User: The target is a DUF4258 domain-containing protein from Candidatus Daviesbacteria.

Its sequence is: MKIVFTDHLLTRLKQRKISRNIVKEIFNQSLENYWDNLRNRHIVIGEVLYQGKYRKVMVAYDIIEKRIEAVTIHPITETEIKHRLQSGRWNYEKSKRKES

The starting minibinder, of 80 residues, is: NPFAGLTDEEVSVRIEDILEQLMALLDARKDTERGKALRRELIRFAEEGGRPTLAEIARHYAEFFEEQEAALEAERRAQQ

Predicted starting complex, target first:
């Protein structure tokens, strides 16, 4: 499934000097996957070098027909992830994990 | 307390709205004073709600945006 970027996200990546490869790496890792019941969007989380520091980074995305449309990207803490799960706002989704 | 009676989820949504505004200001490279005001409000918002989990989340975002604004200011000075 191909990843596309909204014009909005492309503009923000350029302004922040963040490579599109960071987004692709997060999707390749697919360490954690959630559904956001409030925003009706998919969430994928990876652990990447983000502006000079290794941290968990989330990407919110839609699936439109056969495309992944990445909408937003920002760092996220374990505290926020746990809060989203405990409140019921985020539900676990099946990941694209590779067999090991 | 303006957040009395709100659920944790409602407070969390308001924090996200502030986060989106901070992202837009940072991307526009404008209104650093406005960004400072929003960051201050973000921390105050969570702290006054008596909600330590949300306060920790809000503080992490406020610190993140403070770092981003400092980097932008340094970039502007390097262009002089």
């Amino acid at each position: 499934m191909k990843i596309v970027f909204t014009d909005h996200l492309l503009t923000r990546l350029k302004q922040r000097k963040i490579s599109r490869n960071i987004v692709k790496e997060i999707f390749n890792q697919s360490l954690e996957n959630y559904w956001d019941n409030l925003r009706n969007r998919h969430i994928v989380i990876g652990e990447v070098l983000y502006q000079g520091k290794y941290r968990k980074v989330m990407v919110a995305y839609d699936i439109i027909e056969k495309r992944i449309e990445a909408v937003t990207i920002h760092p996220i803490t374990e505290t926020e992830i746990k809060h989203r799960l405990q409140s019921g706002r985020w539900n676990y989704e099946k990941s694209k994990r590779k067999e090991s | 307390n303006p957040f009395a009676g709100l659920t944790d989820e409602e407070v969390s949504v308001r924090i996200e709205d502030i986060l989106e505004q901070l992202m837009a200001l940072l991307d526009a490279r404008k209104d650093t004073e406005r960004g400072k005001a929003l960051r201050r409000e973000l921390i105050r918002f969570a702290e006054e709600g008596g909600r330590p989990t949300l306060a920790e989340i809000a503080r992490h975002y406020a610190e993140f945006f403070e770092e981003q604004e400092a980097a932008l200011e340094a970039e502007r000075r390097a262009q002089q």

What is the site like?

Advisor: It is rich in basic residues, including R16, R39, K53, R84 and R89, and takes in a stretch from H74 to H83. All structures and binding outcomes here are computational estimates, not measurements. Each step makes substitutions in the best binder so far, the template.

User: Would one expect the E16Q, Y61V variant to bind less well than the start?

Advisor: Yes, far weaker binding is predicted, with no reliable placement on the target. Binder E16 forms salt bridges with target R39, R84 and R89, which neutral glutamine cannot. Binder Y61 lies against target H74 and hydrogen-bonds to E80, whereas valine lacks both ring and hydroxyl. Either loss could matter.

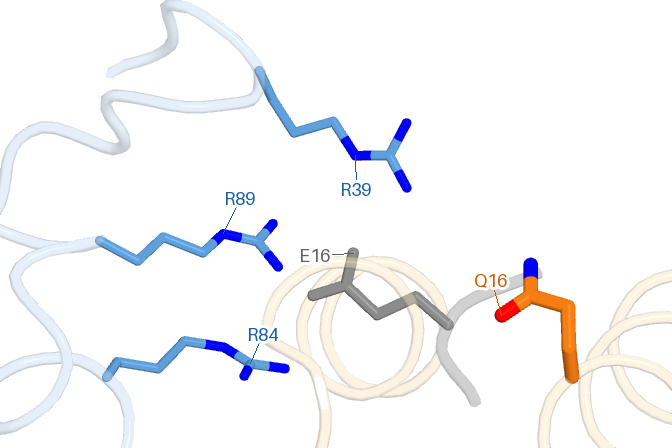
E16Q overlaid on the template pose near target R39, R84 and R89, with the old side chain gray, the new orange and target residues blue. Only one of the repeated predictions is pictured each time, with dashes for its possible hydrogen bonds; the text goes by what most predictions agree on, which may be fewer bonds.

User: What consequence do M23F, T32P and F45I have?

Advisor: Predicted binding becomes stronger, and this becomes the template. Like methionine, F23 rests against target R16 and H74, whose flat groups may suit a ring. The other two positions make no lasting target contact, but may still share the credit.

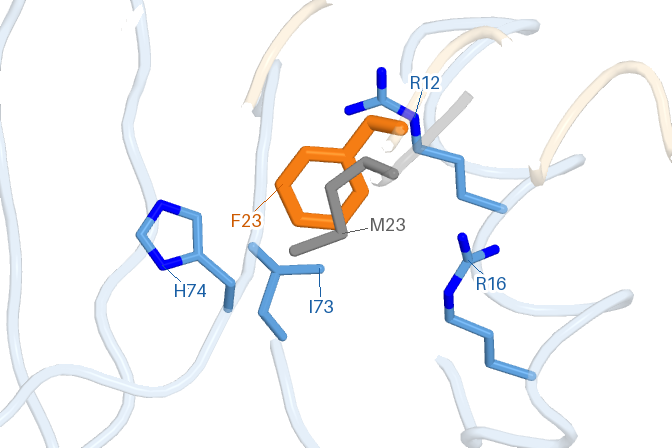
M23F beside target R12, R16, I73 and H74.

User: If E16L and F23A were made, would binding suffer?

Advisor: Yes, predicted binding suffers greatly, and no convincing complex emerges. Leucine offers the target's three arginines no charge, while alanine probably falls short of target R16 and H74.

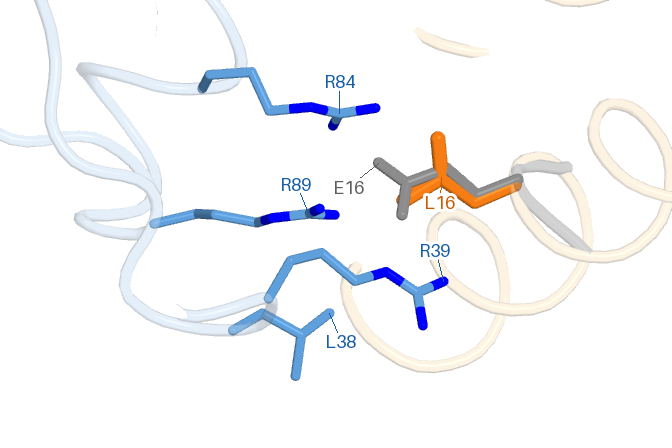
E16L overlaid on the template pose near target R39, R84 and R89.

User: Any binding penalty from E16I, D27A and E67G?

Advisor: Yes, a large predicted penalty, with the binding mode uncertain. E16's salt bridges go, and alanine replaces D27, which has a backbone hydrogen bond with target Q15. E67 only grazes target K53 and R55, but glycine may loosen the binder's third helix.

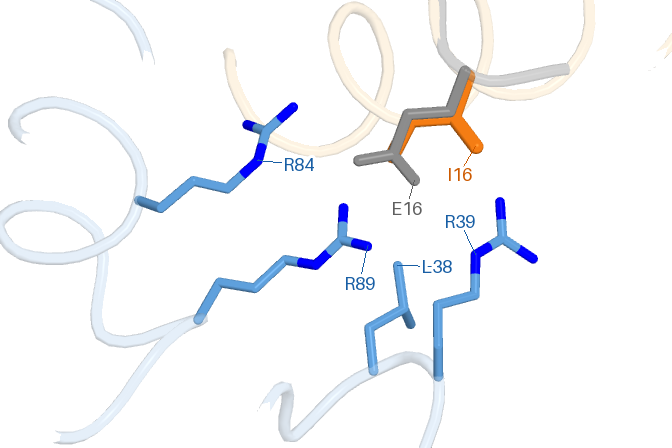
E16I overlaid on the template pose near target R39, R84 and R89.

User: Is the F23D, R29G, Q68E variant expected to bind less well?

Advisor: Yes, much weaker binding is expected, without a dependable pose. Aspartate puts a small charged group where a ring covers target R16 and H74. Glycine removes the side chain touching target Q15, and glutamate alters the hydrogen-bond partner of target Q51.

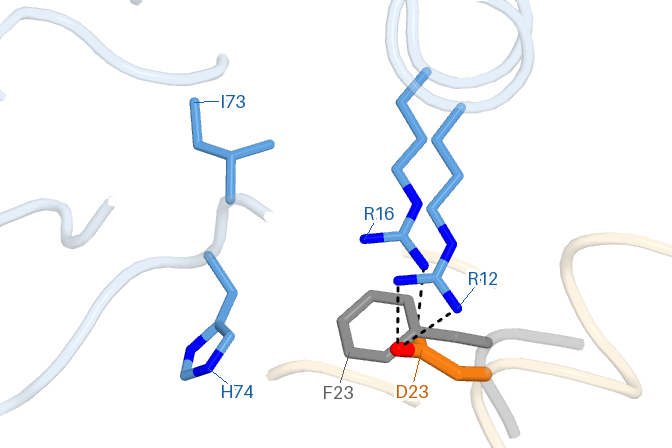
F23D overlaid on the template pose near target R16 and H74.

User: What do L54Q and E67M do to binding?

Advisor: Predicted binding becomes far weaker, and the binder's position is unclear. L54 sits against target H83, a contact that polar glutamine may serve poorly. Methionine removes a negative charge near target K53 and R55.

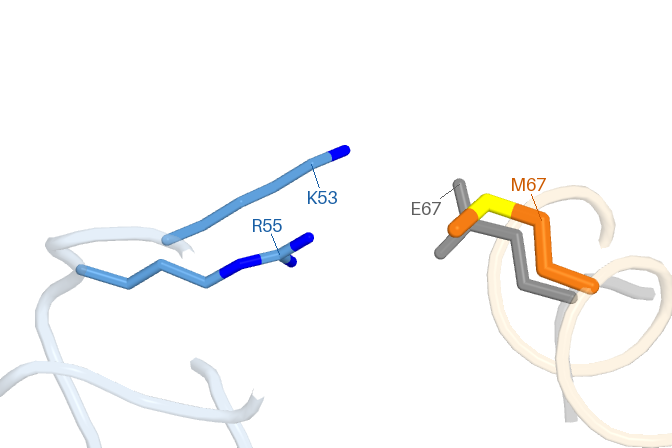
E67M overlaid on the template pose near target K53 and R55.

User: Would binding suffer with L26F, E56K and F64W?

Advisor: Yes, severely in the prediction, which yields no trustworthy pose. L26 brushes target Q15 and R16, and F64 meets target P75, so larger replacements might crowd those spots. Lysine may disrupt E56's hydrogen bond to target T79, and it adds positive charge facing a basic site.

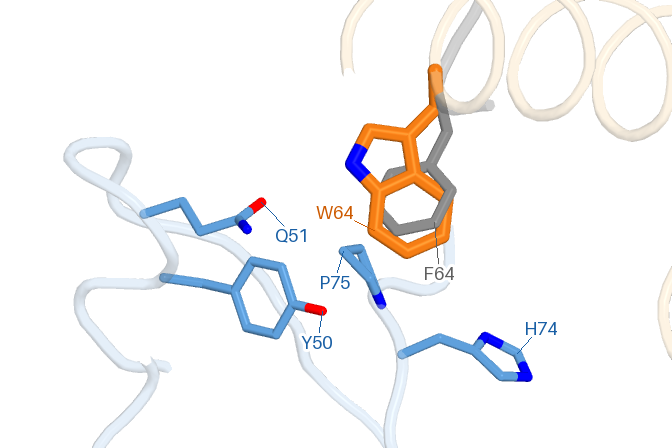
F64W overlaid on the template pose near target Y50 and P75.

User: Any penalty from L54N and E56L?

Advisor: Yes, a heavy one is predicted, with no settled arrangement. Asparagine offers target H83 less nonpolar surface, and leucine's side chain cannot hydrogen-bond to target T79.

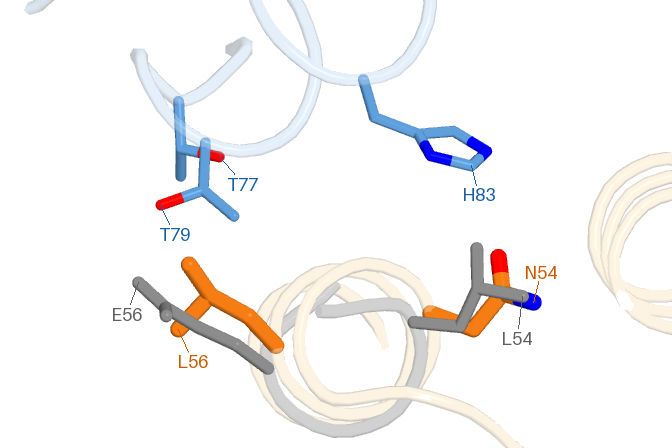
E56L and L54N overlaid on the template pose near target T77, T79 and H83.

User: Would one expect the E16A, R29M variant to bind less well?

Advisor: Yes, far weaker binding is expected, and the pose is unresolved. Alanine gives up the three salt bridges, a plausible cause, though methionine also replaces the arginine resting on target Q15.

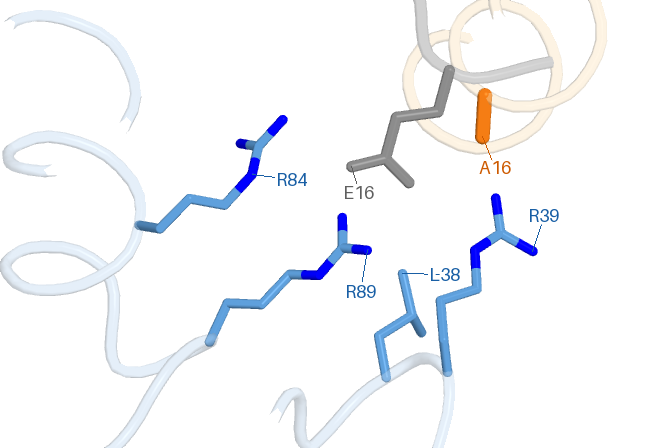
E16A overlaid on the template pose near target R39, R84 and R89.

User: What consequence do G49S and L72V have?

Advisor: Predicted binding becomes stronger, and both join the template. Neither position 49, in a loop, nor 72, in the third helix, consistently touches the target. Binder E16 is no longer close to the like-charged target E80, which may help, but direct contacts do not explain the gain.

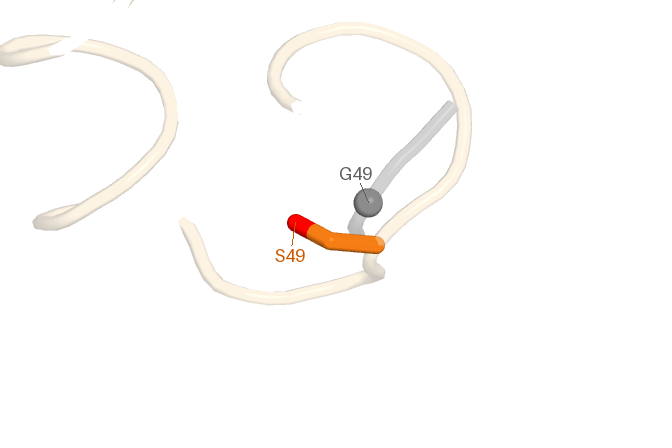
G49S, with no target residue close enough to draw.

User: If A28P, I57R and Q68Y were made, would binding suffer?

Advisor: Yes, modelled binding suffers greatly, leaving no credible pose. I57 nestles against target T79, E80 and H83, where a long, charged arginine may fit badly. Proline could distort the binder's first helix near target Q15, and tyrosine may lose Q68's hydrogen bond to target Q51.

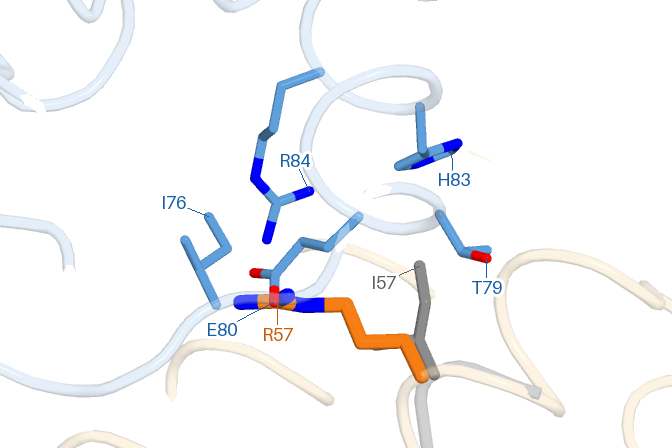
I57R overlaid on the template pose near target T79, E80 and H83.

User: Any penalty from T53V and H60F?

Advisor: None; it's a large predicted bonus, and both enter the template. Valine keeps threonine's contact with target H83. Where H60 touches only target T77, F60 also reaches P75, and binder Y61 gains contact with target H74. A nonpolar ring against proline plausibly improves packing, though valine may contribute.

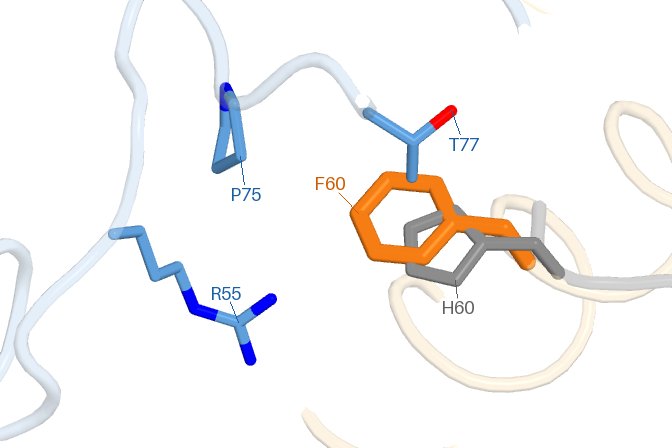
H60F beside target R55, P75 and T77.

User: Is the E16Q, E56L, E67Q variant expected to bind less well than the template?

Advisor: Yes, far weaker binding is predicted, with no reliable complex. Three acids disappear: E16 facing the arginines, E56 bonding to target T79, and E67, which in this template forms salt bridges with target K53 and R55.

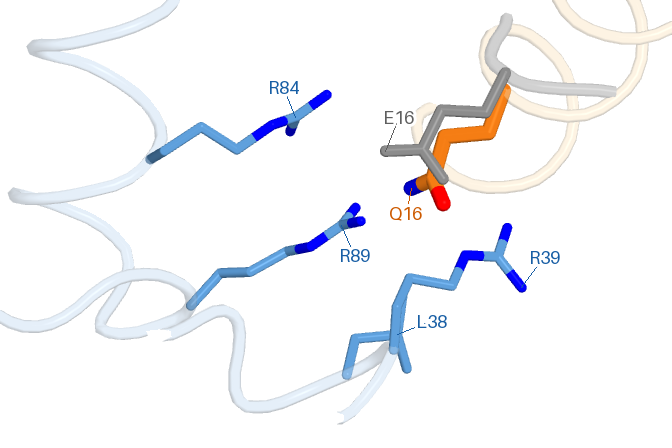
E16Q overlaid on the template pose near target R39, R84 and R89.

User: How do R14M and F60H affect binding?

Advisor: Computed binding becomes much weaker. Histidine keeps target T77 but loses P75, while position 14 has no stable target contact either way. Binder D27 gains a salt bridge to target R12, evidently without compensating. This supports a role for F60, though R14M clouds the comparison.

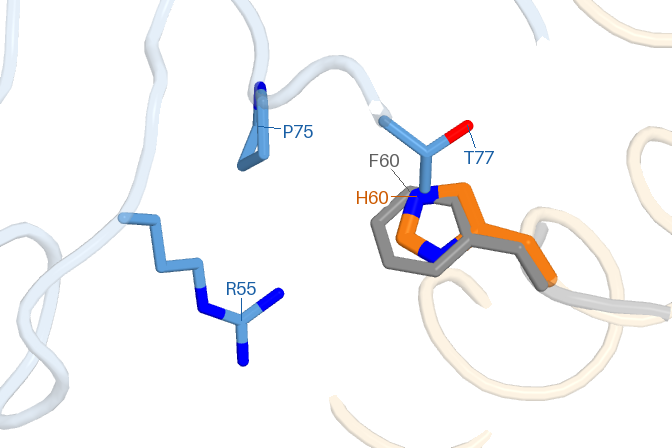
F60H beside target R55, P75 and T77.

User: Would binding suffer with E56F and Q68L?

Advisor: Yes, it is predicted to suffer. F56 lies against target T77 and T79, and L68 against target R16 and Q51, while binder D27 and E75 gain contacts too. However, the hydrogen bonds to target T79 and Q51 vanish, suggesting that the added packing does not repay their loss.

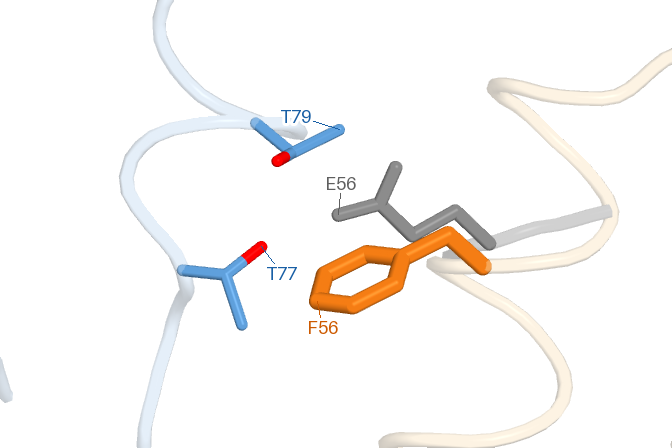
E56F beside target T77 and T79.

User: Any penalty from R14M and K30E?

Advisor: Yes, a penalty is predicted. Neither position, in the first helix and following loop, holds a target contact before or after, and binder D27 gains a salt bridge to target R12. The contacts leave this result unexplained.

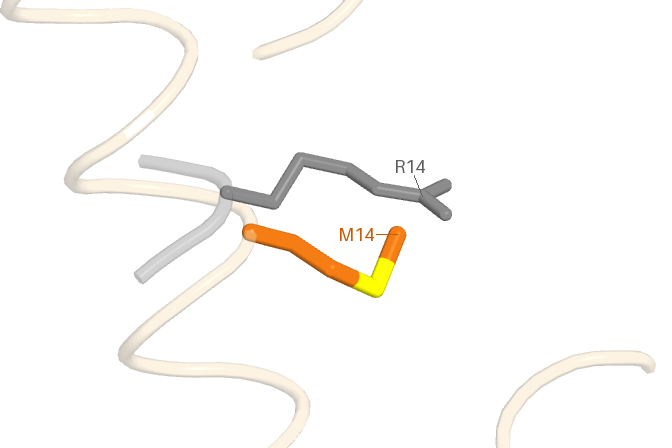
R14M, with no target residue close enough to draw.

User: Which design is best overall?

Advisor: The template carrying M23F, T32P, F45I, G49S, T53V, H60F and L72V, which is predicted to bind far better than the start.

Its sequence is: NPFAGLTDEEVSVRIEDILEQLFALLDARKDPERGKALRRELIRIAEESGRPVLAEIARFYAEFFEEQEAAVEAERRAQQ

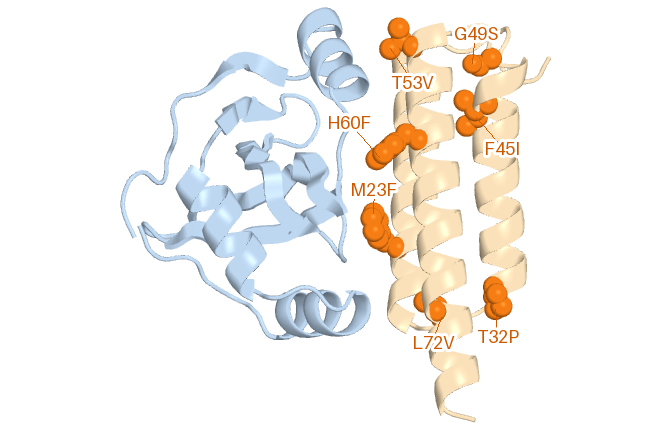
The final complex, with the target pale blue, the binder pale orange and side chains that differ from the start as orange spheres.

User: What does this target want from a binder?

Advisor: The predictions favor acids facing its basic residues: binder E16 against target R39, R84 and R89, D27 against R16, and E67 against K53 and R55. They also favor aromatic packing, with binder F23 on target R16 and H74, F60 on P75 and T77, Y61 on H74 and E80, and F64 on Y50 and P75. Aliphatic side chains at binder positions 53, 54 and 57 cover target H83, while binder E56 and Q68 supply hydrogen bonds to target T79 and Q51.

Every step combines substitutions, so individual roles remain inferences. Still, the predictions argue against neutralizing E16, shrinking F23, putting polar residues at 54, 57 or 60, or trading the hydrogen bonds at 56 and 68 for nonpolar bulk.